A tryptophan on one of the target's strands is our landmark, because both antibody chains meet there. The target is UDP-N-acetylglucosamine kinase from Eubacteriales, possibly one domain of it, with this sequence: MADMHKQPVVLVFAGPNGSGKTTATKALPIIGTYVNADDLKMKFRLSDLEAAQHAEALRNELLNREADFTFETVMSTERNLLLLQKAKSQGYEVRCVYVLTCDENINVARVKSRFASGGHDIPEDKIRVRYHRALALLPQLIPVCDKMLIFDNSNDISSRPSLIFRKWYEQTEICPYKYWSKEKLQKLLGV

Our binder is an antibody Fv, and it starts like this: VH: QITLKESGPTLVKPTQTLTLTCTFSGFSVDDMGMDASWIRQPPGKALEWLASINAEDIKDNNPSLKSRLTVTKDTSKNQVVLTMTNMDPVDTATYYCARSHVIAIWYRAFDIWGQGTLVTVSS VL: DIQMTQSPSSLSTSVGDRVTITCRASQDIRNNLAWYQQKPGKAPKLLIYAASTLQSGVASRFSGSGSGTDFTFTISSLQPEDVATYFCQQDYTFPLTFGQGTKLEIK

Modelled complex:
Amino acid sequence: MADMHKQPVVLVFAGPNGSGKTTATKALPIIGTYVNADDLKMKFRLSDLEAAQHAEALRNELLNREADFTFETVMSTERNLLLLQKAKSQGYEVRCVYVLTCDENINVARVKSRFASGGHDIPEDKIRVRYHRALALLPQLIPVCDKMLIFDNSNDISSRPSLIFRKWYEQTEICPYKYWSKEKLQKLLGV
Amino acid sequence: QITLKESGPTLVKPTQTLTLTCTFSGFSVDDMGMDASWIRQPPGKALEWLASINAEDIKDNNPSLKSRLTVTKDTSKNQVVLTMTNMDPVDTATYYCARSHVIAIWYRAFDIWGQGTLVTVSS
Amino acid sequence: DIQMTQSPSSLSTSVGDRVTITCRASQDIRNNLAWYQQKPGKAPKLLIYAASTLQSGVASRFSGSGSGTDFTFTISSLQPEDVATYFCQQDYTFPLTFGQGTKLEIK
Repeated sequence: MADMHKQPVVLVFAGPNGSGKTTATKALPIIGTYVNADDLKMKFRLSDLEAAQHAEALRNELLNREADFTFETVMSTERNLLLLQKAKSQGYEVRCVYVLTCDENINVARVKSRFASGGHDIPEDKIRVRYHRALALLPQLIPVCDKMLIFDNSNDISSRPSLIFRKWYEQTEICPYKYWSKEKLQKLLGV
Repeated sequence: QITLKESGPTLVKPTQTLTLTCTFSGFSVDDMGMDASWIRQPPGKALEWLASINAEDIKDNNPSLKSRLTVTKDTSKNQVVLTMTNMDPVDTATYYCARSHVIAIWYRAFDIWGQGTLVTVSS
Repeated sequence: DIQMTQSPSSLSTSVGDRVTITCRASQDIRNNLAWYQQKPGKAPKLLIYAASTLQSGVASRFSGSGSGTDFTFTISSLQPEDVATYFCQQDYTFPLTFGQGTKLEIK
């Protein structure tokens, strides 16, 4: 009996800065190699640009080897969307956990609160631009994903996130929630 | 250790409503990634998936039984409850509750099962 | 609904023999297949998920392979404690569906 090649998997944690992706990354296991630019920056004492370039090179190496990997991105530009499209065309199963809020002001406040507590600072205008760019890419991201969960994390940071959309291959479900009517979700997600 | 235990009547009459409760120990019905199902097995026959509920209270029902099934979750008691209306002798089966593994977000394979409870539907 | 068809329906073989059981899905389910062992009067026990991934704590003599519509479950060397009924289950789409099972006995 010949061994069958295991289908490779890529898992992406995505969403605007300050949405609370950390809640999801702590609750859910990673798959394969975890590619994190901040970890690379610290380990090899790199600039922000060098760390991003290293992370991109590592993701491409893993993709070429058809290895499982996990990464985190705001997904505010098409760069990582194109990576996922390439993964899918190579036979990867693409999985995404996406965390957002209903209001960019929540994201701004959360990022600024984390900076006051010793976290990374991001200029307010960049937080707002990336929020809108990330949400605008959702209709293009969803078709690329084989399995996807979208959580709203607009309530108090101590509250559990609410599921607003799930996808399991061709099966999708919109889950309206107090900040997200069915009509709002259809417009946001292009479904 | 994580365990599931089914409780409820073992004998019901035709047309009655069956209510079964699955009690979780060692794991919360509200933990992210929780997904619980009810699955039955008529004597000597294949398993049949009935319904599922996850941590976010999202429910899925077997369409062949959809009008008869209700699945709910009680966080305060750490329980999942199945209600099945209009019972008939063909519904006689062992009823299991089962949990998908911590991988439940990405797979629906059942790694923890209750011991099962035989429900007989007879006059 | 996706129908899962197992073959053979029963199998009698000797300790130490290689056992092969097949499962066919009525449509492409990619690798979304699990295998279970069930002994009389007991709940099923998960052996394999994702077609070929061995569940934690399961003996290495059990393996699975296949993708798409055709799947194979193998016991490399049958042991006395492996007498049971074995089922496949697809998790590609709802309703989740099970094969009718293969009863494994020792000669």

Every structure and effect we discuss comes from computational prediction and scoring of the interface, with nothing measured. Binder residues carry HC or LC, for heavy or light chain, and unprefixed residues are the target's. Numbering is sequential along each chain, which makes our tryptophan W168. Each variant is built on the best design so far, the parent, and compared with it.

We begin with HC A55Y and LC Y92S, and predicted affinity declines sharply. The new tyrosine rests against R160, but the serine gives up packing on Y169 and hydrogen bonds to W168, E170 and Q171. HC I105 also loses L28 and L149. Either substitution could be responsible.

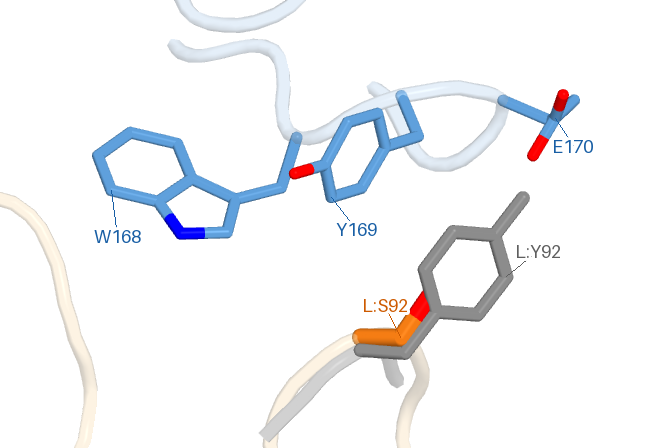
LC Y92S, with the old side chain gray, the new one orange, and target W168, Y169 and E170 blue. The close-ups each come from a single predicted structure, whose polar contacts are dashed; the discussion ignores those that don't recur across predictions.

Adding HC A55D and LC D91M should make binding much weaker. In the parent, the alanine grazes R160 and the aspartate has a backbone hydrogen bond to W168. The variant cannot be placed reliably on the target, so we have no new contacts to explain the loss.

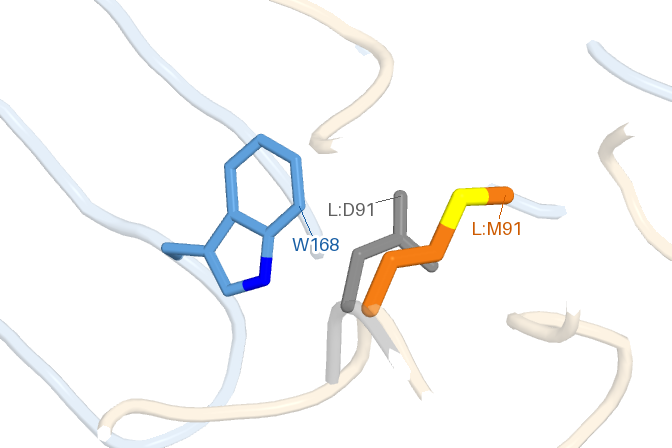
LC D91M beside target W168.

As far as predicted binding goes, LC N32G with LC Y92D is strongly detrimental. Both original residues pack against Y169. The variant's position is uncertain, but shrinking both plausibly leaves that ring unsupported.

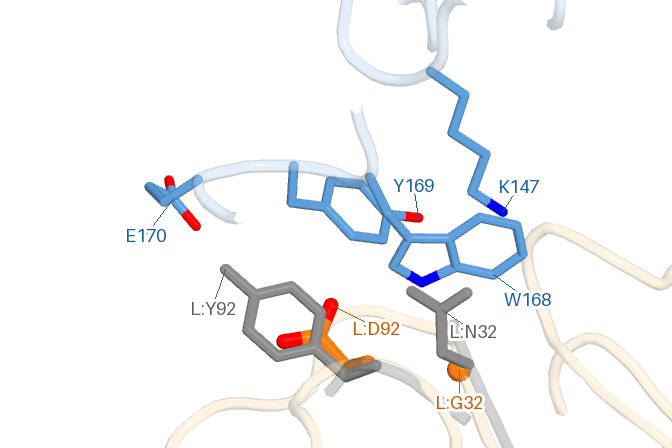
LC Y92D and LC N32G, laid onto the parent's pose, near target K147, W168, Y169 and E170.

For the HC E56D variant, predicted affinity improves greatly. This CDR-H2 side chain becomes one methylene shorter and keeps its salt bridge to R160. It trades packing on F151 for S162, stays against L163, and gains a hydrogen bond to the L163 backbone. The shorter reach seems to let one carboxylate serve both the arginine and the strand. This becomes the parent.

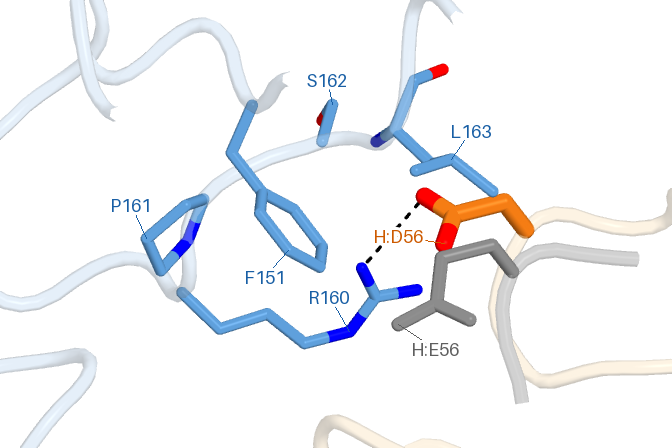
HC E56D among target F151, R160, P161, S162 and L163.

Adding HC I103L and HC R108L, both in CDR-H3, should make binding tighter. Where HC I103 touched P29, the leucine lies against hydrophobic L28 and L149. HC L108 keeps contact with W168 while removing a positive charge near R166. Either could help, and we carry both forward.

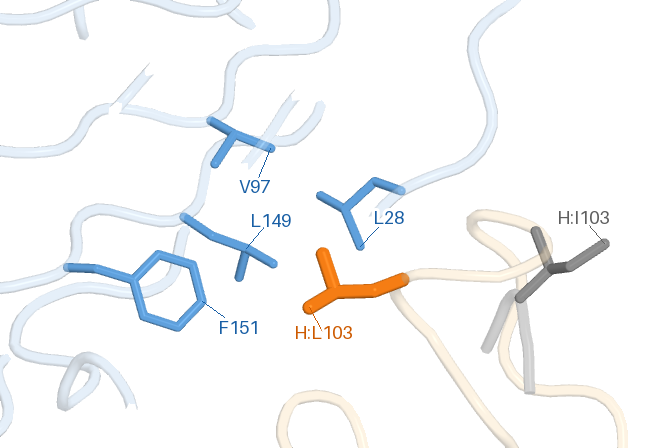
HC I103L, with the old binder laid onto the new pose, near target L28, V97, L149 and F151.

Over in CDR-L1, LC N32Y is predicted to be highly detrimental. The asparagine hydrogen-bonds to Y169 and packs against it. A bulky ring may not fit there, though without a trustworthy model of the complex that remains a guess.

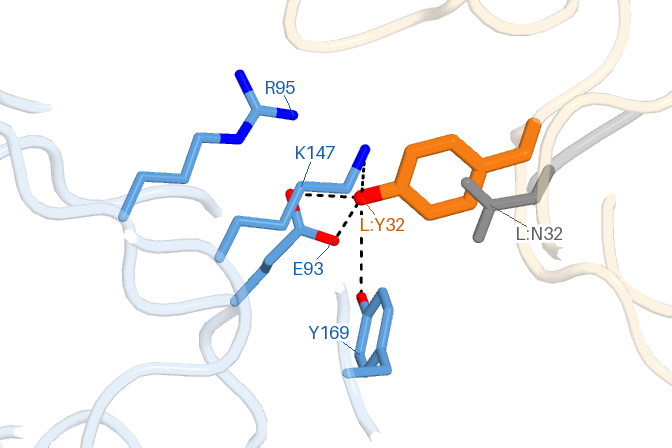
LC N32Y with target E93, R95, K147 and Y169.

For HC D30A, in CDR-H1, computed affinity declines. The backbone hydrogen bond to R160 survives, but the salt bridge goes with the carboxylate. That suggests the charge itself contributes.

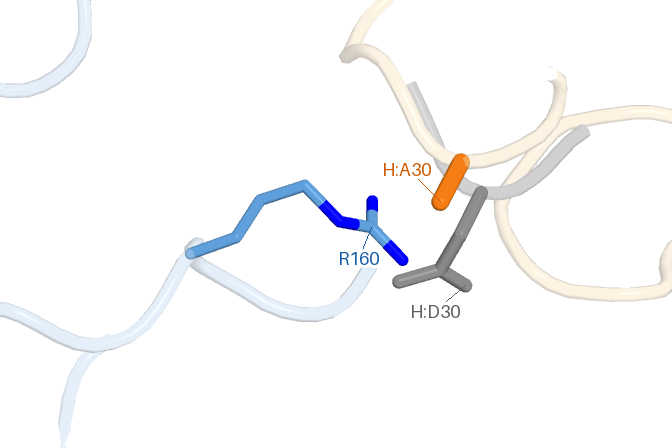
HC D30A beside target R160.

Adding HC D31T, HC A104E and HC L108R is expected to tighten binding. HC position 31 has no lasting contact either way, the glutamate settles against P29, which alanine only brushed, and the restored arginine packs on W168 despite nearby R166. Elsewhere, HC W106 reaches W168 and LC N32 hydrogen-bonds to K147. We cannot divide the credit, and all three enter the parent.

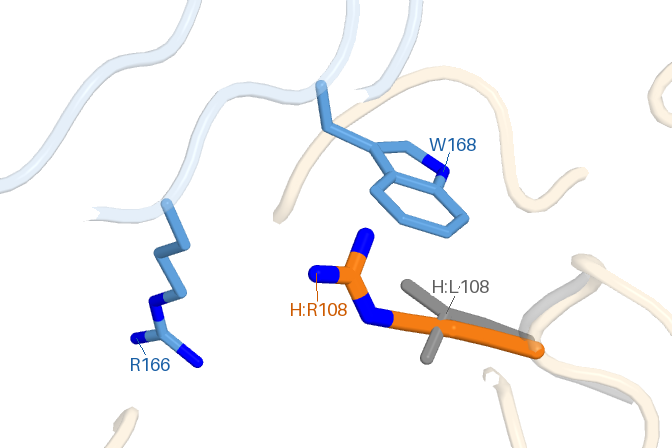
HC L108R with target R166 and W168.

As for modelled binding, combining HC D56I, LC N32Q and LC Y92V is very detrimental. The glutamine preserves the asparagine's contacts. Isoleucine, however, loses the R160 salt bridge and the L163 backbone hydrogen bond, while valine loses the hydrogen bond to E170. Both still pack, so the missing polar contacts are the likely cost.

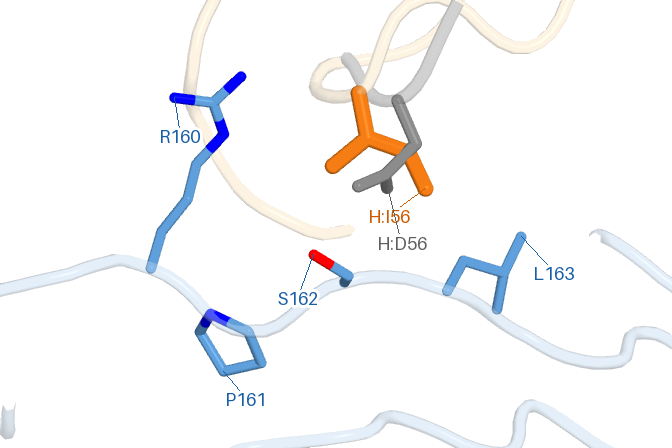
HC D56I among target R160, P161, S162 and L163.

For the variant with HC D56N, HC I105N and LC Y92W, predicted affinity falls steeply. HC N56 hydrogen-bonds to the backbone of P161 and L163, but a neutral amide cannot form the R160 salt bridge. LC W92 keeps Y169 and exchanges the E170 hydrogen bond for a backbone one to Q171. HC position 105 only skims R95, before and after. The lost charge is a suspect, though it is not isolated.

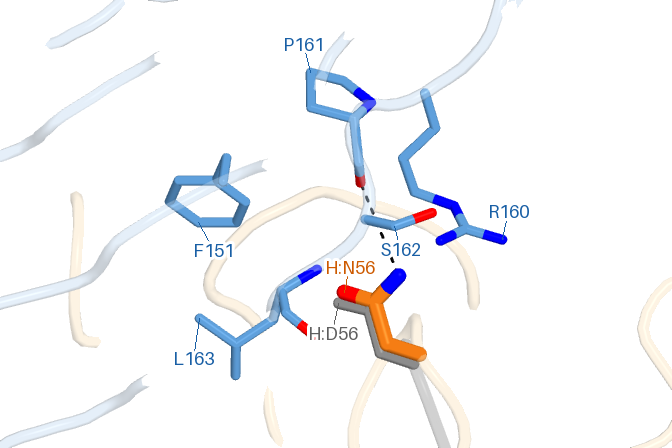
HC D56N among target F151, R160, P161, S162 and L163.

Putting HC D30A into the current parent should make binding weaker. Here the aspartate both packs against R160 and pairs with its charge, and alanine retains only the backbone hydrogen bond. So the preference for aspartate holds in two backgrounds.

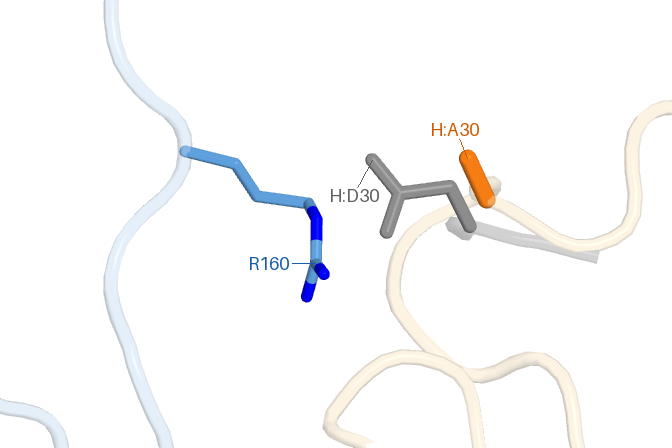
HC D30A next to target R160.

As far as predicted binding goes, HC V102Y is about neutral. Valine already touches W168, and tyrosine keeps that contact while extending to L149. There appears to be room for a ring but little reward, so the parent keeps valine.

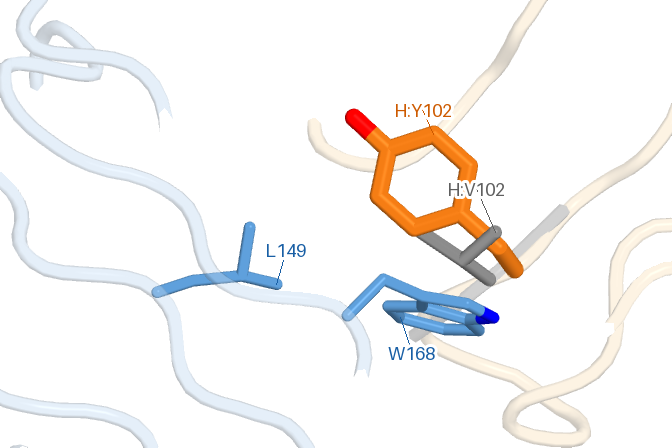
HC V102Y with target L149 and W168.

For HC Y107H, modelled affinity holds roughly steady. The tyrosine's hydrogen bond to R95 disappears, and histidine makes only glancing contact with R95, K147 and W168. That bond may be worth little, perhaps because water can replace it. The parent stays.

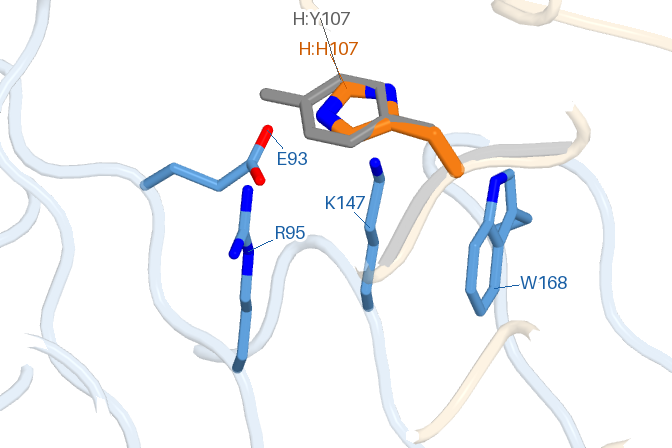
HC Y107H near target E93, R95, K147 and W168.

Adding HC M32Y and HC W106D should weaken binding greatly. The CDR-H3 tryptophan lies against L11, R95, V97, K147 and W168. Aspartate keeps the backbone hydrogen bond to K147 and forms a salt bridge with R95, but surrenders that packing. HC Y32 actually touches more than methionine did, adding A24, A27 and R160. The lost indole is the likelier cause, although the tyrosine could contribute.

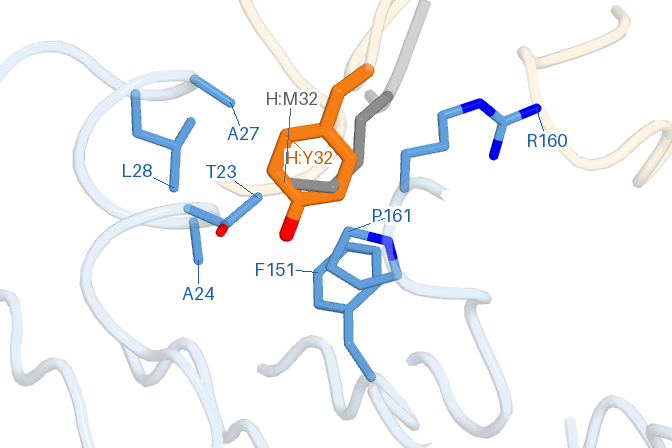
HC M32Y among target A24, A27, F151, R160 and P161.

Back in CDR-L1, LC R30Y is strongly detrimental to predicted binding. Tyrosine still packs on Y169 but cannot replace the salt bridge to D146. Across the interface, HC V102 and HC L103 also lose their packing, so that charge pair may help seat the whole Fv.

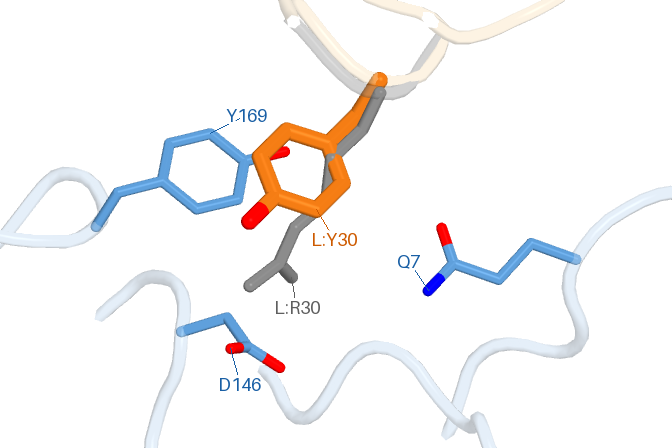
LC R30Y with target Q7, D146 and Y169.

For HC A55Q, HC W106D and LC N32W together, computed affinity drops a long way. In the parent, the alanine has a backbone hydrogen bond to R160, the tryptophan packs across the strands, and the asparagine bonds to K147 and Y169. No dependable arrangement emerges for the variant, so we cannot tell which disturbance matters most.

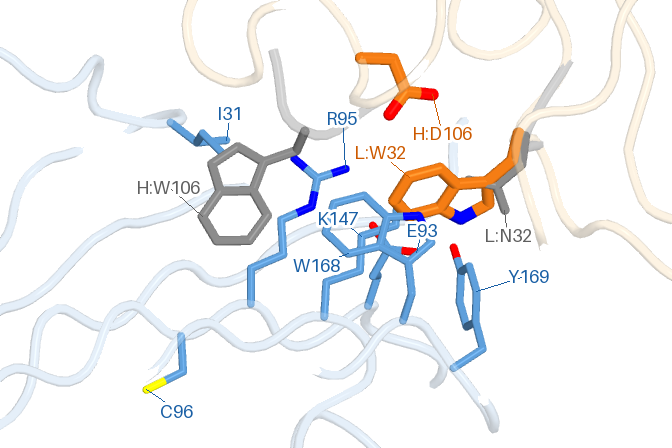
HC W106D and LC N32W, laid onto the parent's pose, near target R95, K147, W168 and Y169.

Adding HC W106M and HC R108A should make binding far weaker. Methionine keeps R95 and the backbone hydrogen bond to K147, but no longer packs on L11, V97, K147 or W168. Alanine lets go of W168 too. A flexible hydrophobic chain seems a poor replacement for a broad, flat ring, though both substitutions may share the cost.

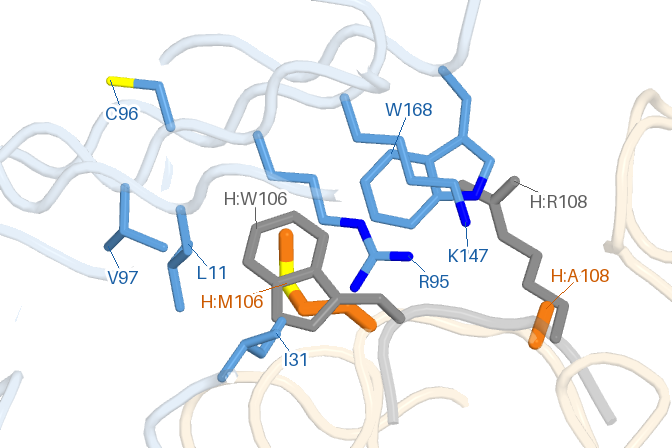
HC W106M and HC R108A among target L11, R95, V97, K147 and W168.

The best design overall therefore carries HC D31T, HC E56D, HC I103L and HC A104E, with the light chain unchanged. It is predicted to bind far better than the start, and its interface is modelled with confidence. Here is its sequence: VH: QITLKESGPTLVKPTQTLTLTCTFSGFSVDTMGMDASWIRQPPGKALEWLASINADDIKDNNPSLKSRLTVTKDTSKNQVVLTMTNMDPVDTATYYCARSHVLEIWYRAFDIWGQGTLVTVSS VL: DIQMTQSPSSLSTSVGDRVTITCRASQDIRNNLAWYQQKPGKAPKLLIYAASTLQSGVASRFSGSGSGTDFTFTISSLQPEDVATYFCQQDYTFPLTFGQGTKLEIK

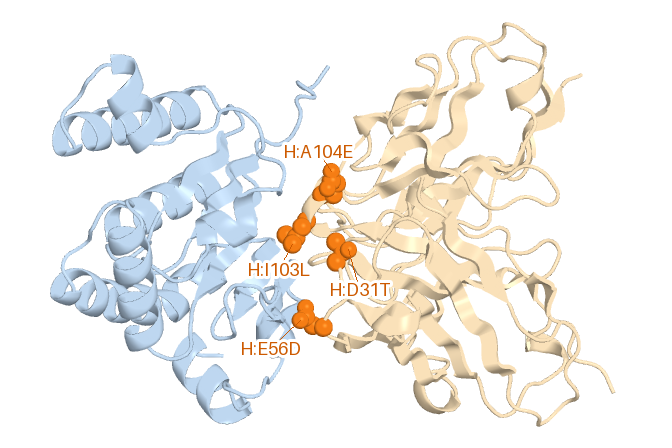
The whole final complex, with the target pale blue, the binder pale orange, and side chains that differ from the start as orange spheres.

So what does this target want? The predictions favor short acidic side chains around R160, namely HC D30 and HC D56, the latter also reaching the L163 backbone. They favor a positive LC R30 facing D146, and a compact, polar LC N32 beside K147 and Y169. Single substitutions support each of these.

On the less direct evidence of combined substitutions, they favor a large aromatic at HC W106 spread over the strands, LC Y92 serving both Y169 and E170, and hydrophobic HC L103 against L28 and L149. Our landmark, W168, is met by HC V102 and HC R108 as well as HC W106. There is some latitude at HC 102 for tyrosine and at HC 107 for histidine.

What the predictions discourage is removing the charges facing R160 or D146, lengthening HC D56, putting a ring at LC 32, or shrinking HC W106 or LC Y92.